Fitting an antibody to a bacterial oxidoreductase subunit

The starting design is an antibody Fv, modelled against the loops and short helices of a bacterial 2-oxoglutarate ferredoxin oxidoreductase delta subunit.

Target sequence: MAKARGRIEVDIDRCKGCGICLNACPLDLLEMDPDTINVKGYQPMRIHSPEKCIGCTNCALMCPDVVITVERL

Starting design: VH: QVQLVQSGAEVKKPGASVKVSCKAFGYTYNNHLMHWVRQAPGQGLEWVGWIYPGRGNTNYAQKFQGRVTMTRDTSISTAYMELSRLRSDDTAVYYCARGRRGSSRLYIWGQGTMVTVSS VL: DIQMTQSPSSVSASVGDRVTIACRASESEYLFVNWYQQRPGKAPQLLIYANDYLESGVPSRFSGSGSGTDFTLTINSLQPEDFATYYCQQYRYPPYTFGGGTKLEIK

All structures and binding effects here are predictions from computer-generated interfaces, not measurements. Numbering is sequential along each chain. Antibody residues are marked VH or VL, and unmarked residues belong to the target.

At the start, CDR-H2 covers the target from Cys18 to Ile20, CDR-H1 meets Asn23, and CDR-H3 reaches Asn23 and Asp28. Aromatic side chains from VL rest on a largely nonpolar patch of Pro26, Leu27, Ile54 and Cys56. Each variant is compared with the baseline, the best design so far.

Problem: VH Tyr52 lies along Cys18, Gly19 and Ile20, hydrogen bonding to the target backbone, while VH Ser103 only grazes the surface. What does VH Y52N + S103F do?

Solution: Predicted affinity falls sharply, and no reliable pose emerges. Losing the tyrosine ring or crowding CDR-H3 could be responsible.

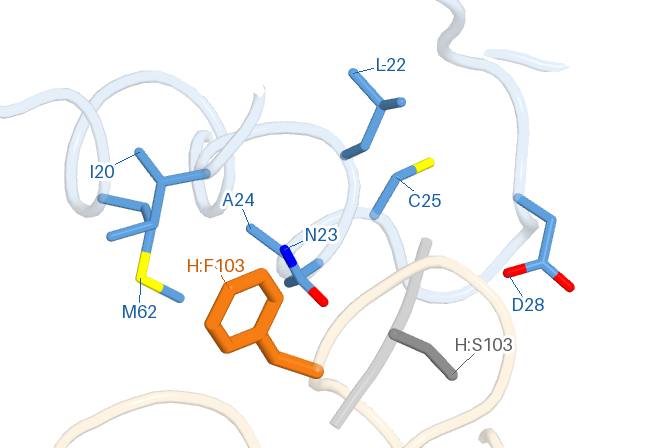
VH S103F near Asn23 and Asp28, overlaid on the earlier pose, with the old side chain gray, the new one orange and target residues blue. Here and below, any dashes link polar atoms that lie close in one sampled model; the discussion ignores those that don't recur across predictions.

Problem: VL Tyr30 contacts Gly55, Cys56 and Arg72, VL Ala50 skims Pro26 and Leu27, and VL Arg92 hydrogen bonds to Cys56, Thr57 and Asn58. How does VL Y30E + A50F + R92V fare?

Solution: It underperforms badly in silico. Its placement is uncertain, but removing two hydrogen-bonding partners at once is a plausible cause.

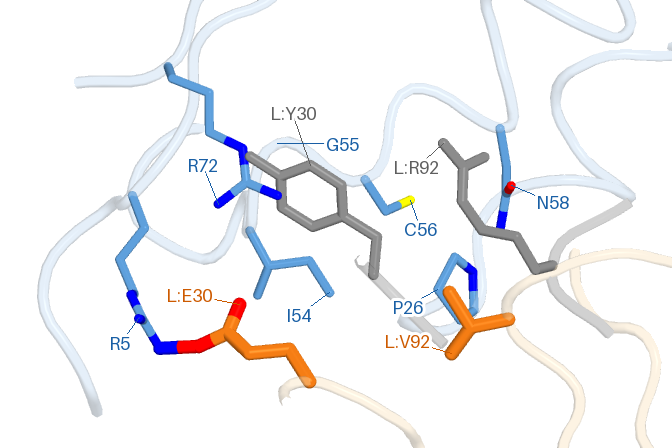
VL R92V and Y30E beside Cys56, Asn58 and Arg72.

Problem: VH Arg55 in CDR-H2 leans on Cys18, and VL Ala50 hardly reaches the target. What follows from VH R55Y + VL A50F?

Solution: Predicted affinity is about level, so the baseline stays. The tyrosine touches Cys18 and Pro64, and the phenylalanine covers Pro26, Leu27 and Ile54, but the extra contact brings no evident gain.

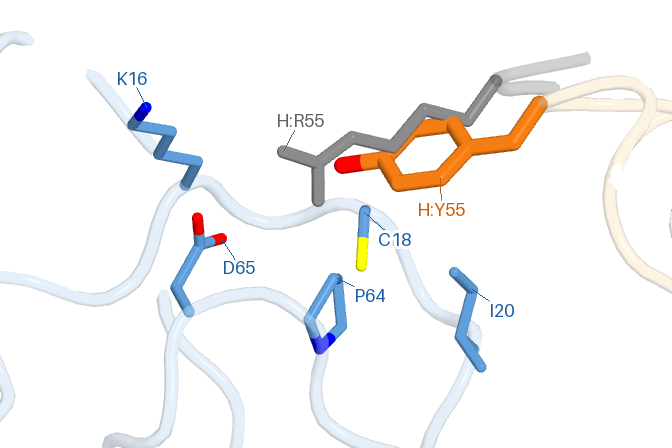
VH R55Y with Cys18 and Pro64.

Problem: VH Tyr52 covers the Gly19 loop, and VL Tyr30 meets Cys56 and Arg72. What about VH Y52R + VL Y30L?

Solution: This is a poorer predicted binder, with no dependable pose. Either lost ring may matter.

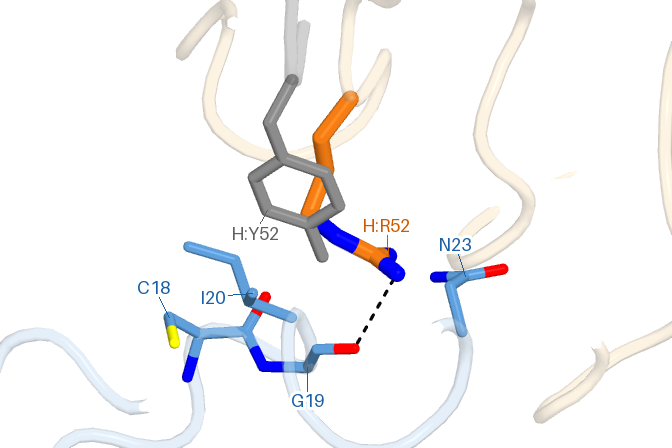
VH Y52R beside Cys18, Gly19 and Ile20.

Problem: VH Arg55 rests against Cys18, and VH Arg105 in CDR-H3 forms a salt bridge with Asp28. How does VH R55Y + R105N perform?

Solution: It roughly matches the baseline in silico, and neither mutation is retained. The tyrosine stays on Cys18, while the asparagine gives up Asp28 and only brushes Pro26. This particular salt bridge may contribute little, unless the tyrosine makes up for its loss.

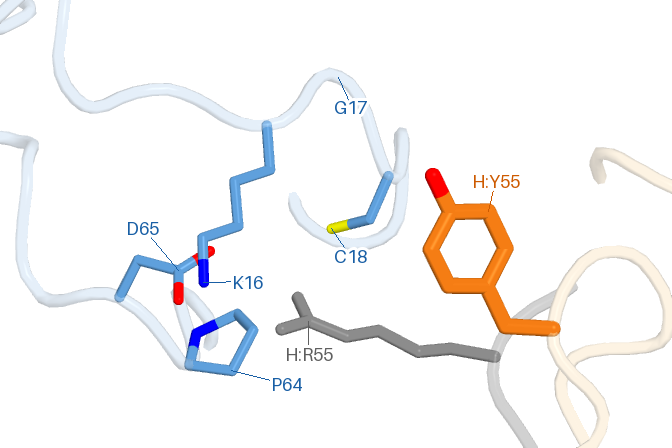
VH R55Y near Lys16, Cys18 and Pro64.

Problem: VH Leu33 in CDR-H1 contacts Asn23, and VH Tyr52 bonds to the backbone of Cys18 and Ile20. What happens with VH L33H + Y52F?

Solution: Predicted affinity rises greatly, making this the baseline. The histidine hydrogen bonds to Asn23 and the Gly19 backbone, while the phenylalanine lies against Cys18, Gly19 and Met32. VH Asn57 also gains a bond to the Cys18 backbone. A polar ring may suit Asn23, and dropping the hydroxyl may let the other ring settle toward Met32, but the two effects cannot be separated.

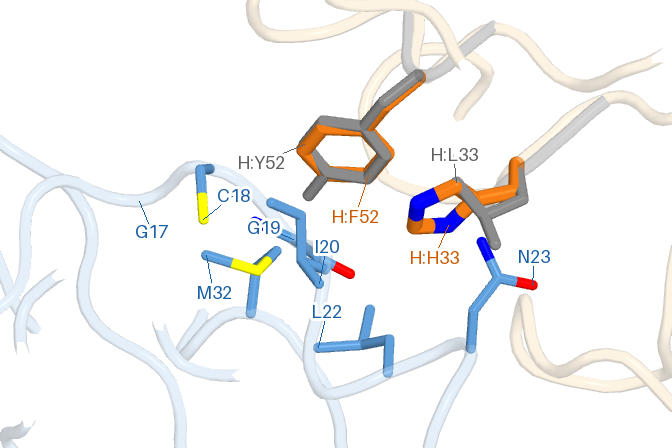
VH Y52F and L33H around Gly19, Asn23 and Met32.

Problem: VH His33 now bonds to Gly19 and Asn23, while VL Tyr91 just brushes Asn23. Does VH H33F + VL Y91T change things?

Solution: The prediction hardly moves, and neither mutation is kept. Phenylalanine still covers Gly19 and Asn23, suggesting that ring packing supplies much of this position's value.

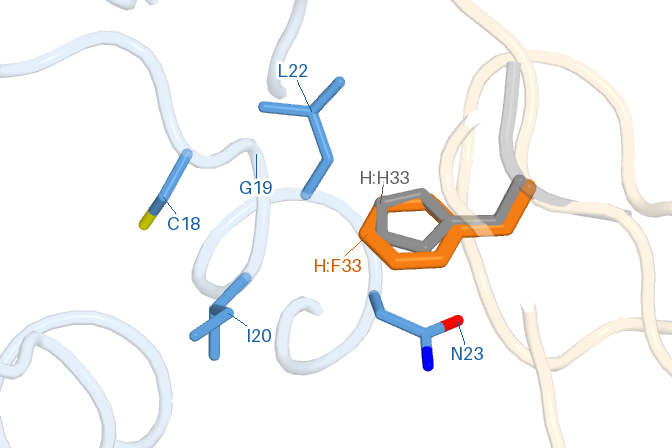
VH H33F against Gly19 and Asn23.

Problem: VH Trp50 rests on Ile20, VH Pro53 has no lasting target contact, and VH Ser104 skims Asn23. What comes of VH W50N + P53M + S104T?

Solution: It outperforms the baseline in silico and replaces it. The threonine packs against Asn23, perhaps through its added methyl group. The asparagine only grazes the target and the methionine makes no steady contact, so their contributions are unclear.

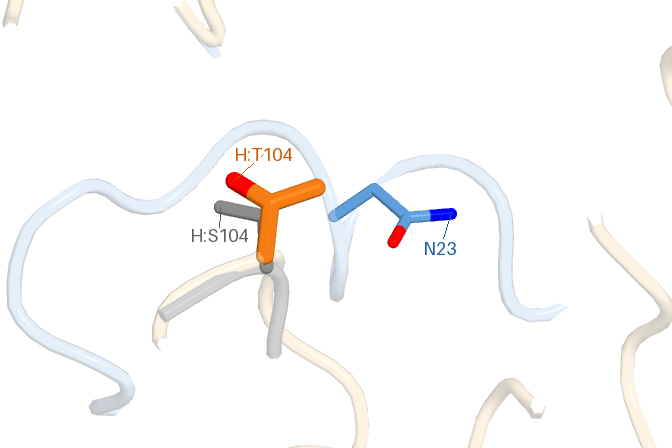
VH S104T next to Asn23.

Problem: VH Arg101 forms a salt bridge with Glu31 and contacts His48, while VL Tyr91 now engages Pro26. How does VH R101T + VL Y91T compare?

Solution: It is a better predicted binder, and both mutations carry forward. VH Thr101 hydrogen bonds to Asp28 and the Leu30 backbone, while neighbouring VH Arg100 takes over Glu31 and His48. The shorter side chain seems to let CDR-H3 add bonds while keeping a charge pair, though the VL mutation may contribute too.

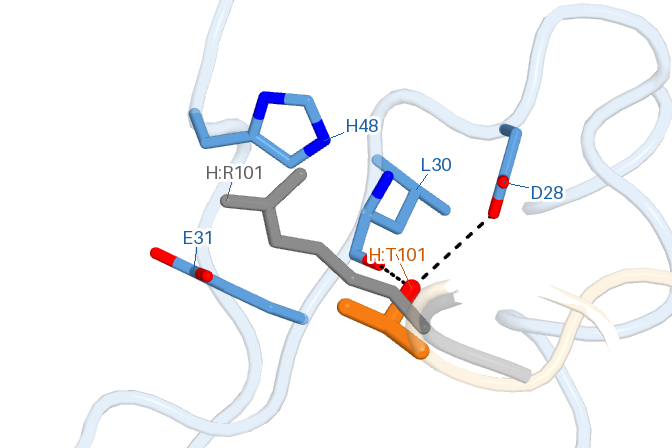
VH R101T among Asp28, Leu30, Glu31 and His48.

Problem: VH Phe52 sits on Cys18, Gly19 and Met32, and VL Tyr93 on Met62. What is the effect of VH F52R + VL Y93V?

Solution: Predicted affinity is much lower. The valine still reaches Met62, but the arginine gives up Cys18 and Met32 while bonding to the Gly17 backbone. A flexible, charged side chain is probably a poor substitute for the flat ring.

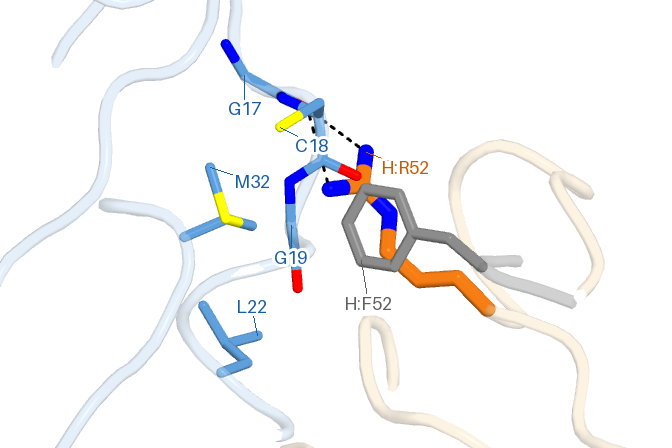
VH F52R with Gly17, Gly19 and Met32.

Problem: VH His33 and VH His35 hydrogen bond to Asn23, and VH Asn57 to the Cys18 backbone. Where does VH H33Y + H35Q + N57I lead?

Solution: It roughly ties in silico and is not adopted. The tyrosine bonds to Gly19 and Asn23 and reaches Leu22, possibly offsetting the bonds lost at the other two positions.

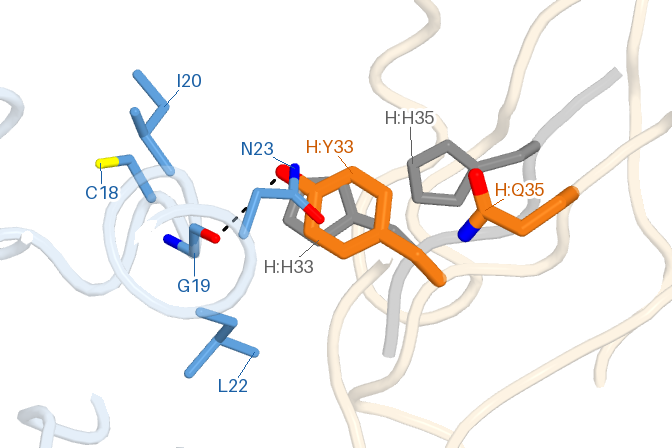
VH H33Y and H35Q near Gly19, Leu22 and Asn23.

Problem: VH Asn31 touches Met32 and bonds to Gln43, while VH Asn50 scarcely meets Asn23. What does VH N31Y + N50S bring?

Solution: Predicted binding is essentially unchanged, and the baseline holds. Both replacements keep much the same partners, which may explain the tie.

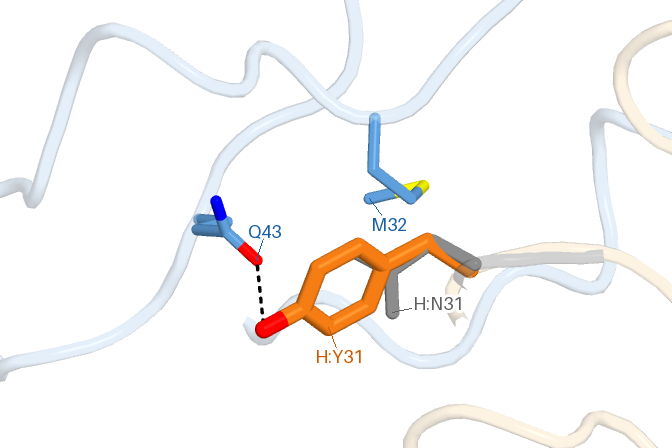
VH N31Y beside Met32 and Gln43.

Problem: VH Gly99 and VH Gly102 lightly touch Asp28, and VL Tyr93 leans on Met62. How does VH G99Q + G102N + VL Y93N do?

Solution: The combination is expected to hurt. VH Asn102 bonds to His48, but VH Arg100 loses its bonds to Asp28, Glu31 and His48. The glycines may permit the loop shape that positions this arginine.

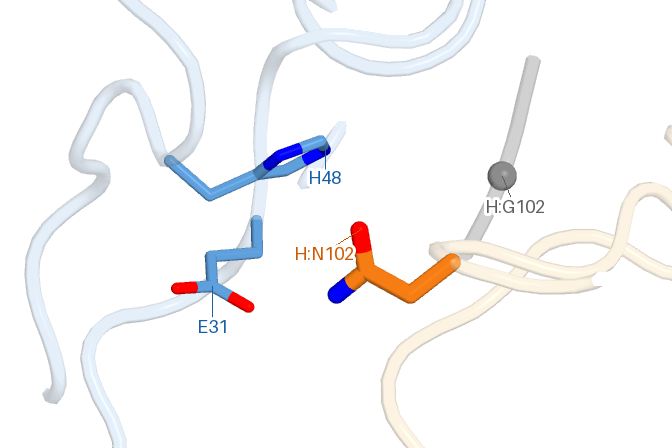
VH G102N with Glu31 and His48.

Problem: VH His33 covers Gly19 and Asn23, and VH Asn57 bonds to Cys18. What results from VH H33D + N57I?

Solution: Predicted affinity falls. The aspartate keeps a hydrogen bond to Asn23 but loses the packing, and VH Phe52 leaves Cys18 and Met32. Since VH N57I appeared in an earlier tie, the missing ring is the likelier cause.

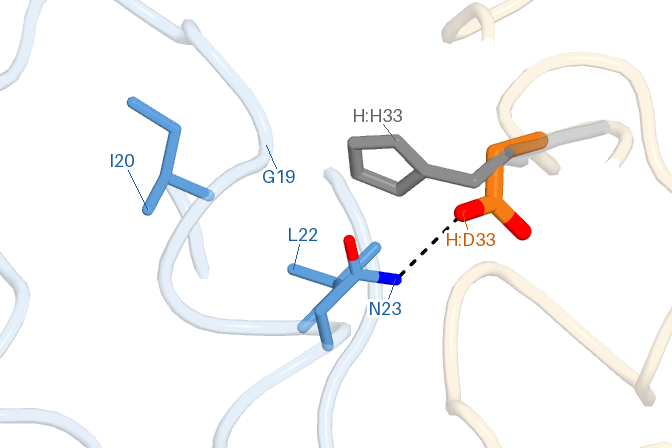
VH H33D near Gly19 and Asn23.

Problem: VL Phe32 spans Pro26, Ile54 and Cys56, with VL Ala50 also on Pro26. What happens under VL F32T + A50M?

Solution: This is a far poorer predicted binder. The threonine has no stable contact, although the methionine reaches Pro26, Leu27 and Ile54. Added bulk nearby apparently cannot replace the ring on this nonpolar patch.

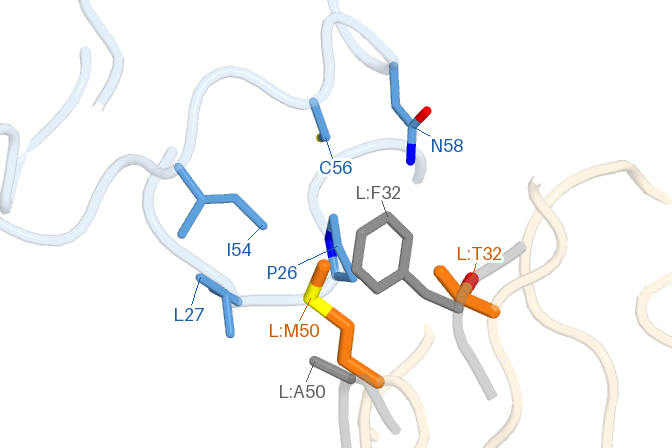
VL A50M and F32T around Pro26, Leu27, Ile54 and Cys56.

Problem: VH Asn57 bonds to the Cys18 backbone, and VL Tyr96 presses against Asn23. What about VH N57Y + VL Y96K?

Solution: The variant underperforms in silico. The new tyrosine rests on Cys18 without that bond. The lysine bonds to the Asn23 backbone, while VH His33 and VH His35 lose their bonds to Asn23, a disruption that may explain the drop.

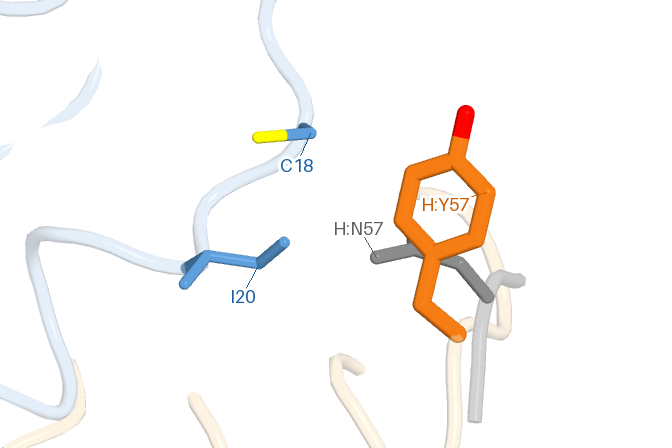
VH N57Y beside Cys18 and Ile20.

Problem: VH Phe52 covers Cys18, Gly19 and Met32, VH Arg100 holds Asp28, Glu31 and His48, and VL Ala50 touches Pro26. How does VH F52L + R100Y + VL A50S turn out?

Solution: Predicted affinity is lower. The serine adds Leu27, but the leucine keeps only Met32 and the tyrosine cannot form the Glu31 salt bridge. Either loss could account for the result.

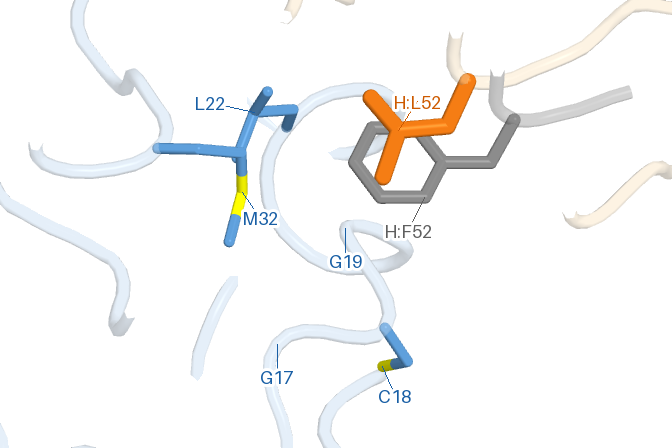
VH F52L with Cys18, Gly19 and Met32.

The best design overall carries VH L33H + W50N + Y52F + P53M + R101T + S104T and VL Y91T. It is a far better predicted binder than the start, with a confidently modelled interface.

Final design: VH: QVQLVQSGAEVKKPGASVKVSCKAFGYTYNNHHMHWVRQAPGQGLEWVGNIFMGRGNTNYAQKFQGRVTMTRDTSISTAYMELSRLRSDDTAVYYCARGRTGSTRLYIWGQGTMVTVSS VL: DIQMTQSPSSVSASVGDRVTIACRASESEYLFVNWYQQRPGKAPQLLIYANDYLESGVPSRFSGSGSGTDFTLTINSLQPEDFATYYCQQTRYPPYTFGGGTKLEIK

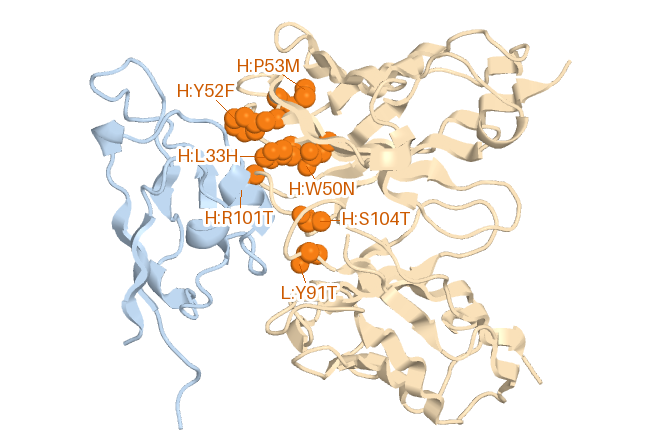
The final complex, with the target pale blue, the binder pale orange and side chains that differ from the start as orange spheres.

For this target, the predictions favor rings at three places: phenylalanine at VH 52 over Cys18, Gly19 and Met32, histidine or another aromatic at VH 33 over Gly19 and Asn23, and phenylalanine at VL 32 on the Pro26 patch. They also favor keeping VH His35, VH Thr104 and VL Tyr96 around Asn23, and meeting the acidic Asp28 and Glu31 with arginine at VH 100 and a small polar threonine at VH 101.

Because the mutations came in groups, these preferences are inferences. VH 31, VH 55 and VL 50 appear to accept larger side chains without benefit. The predictions argue against trading the key rings for small or charged residues, replacing the CDR-H3 glycines, or giving up the salt bridge to Glu31.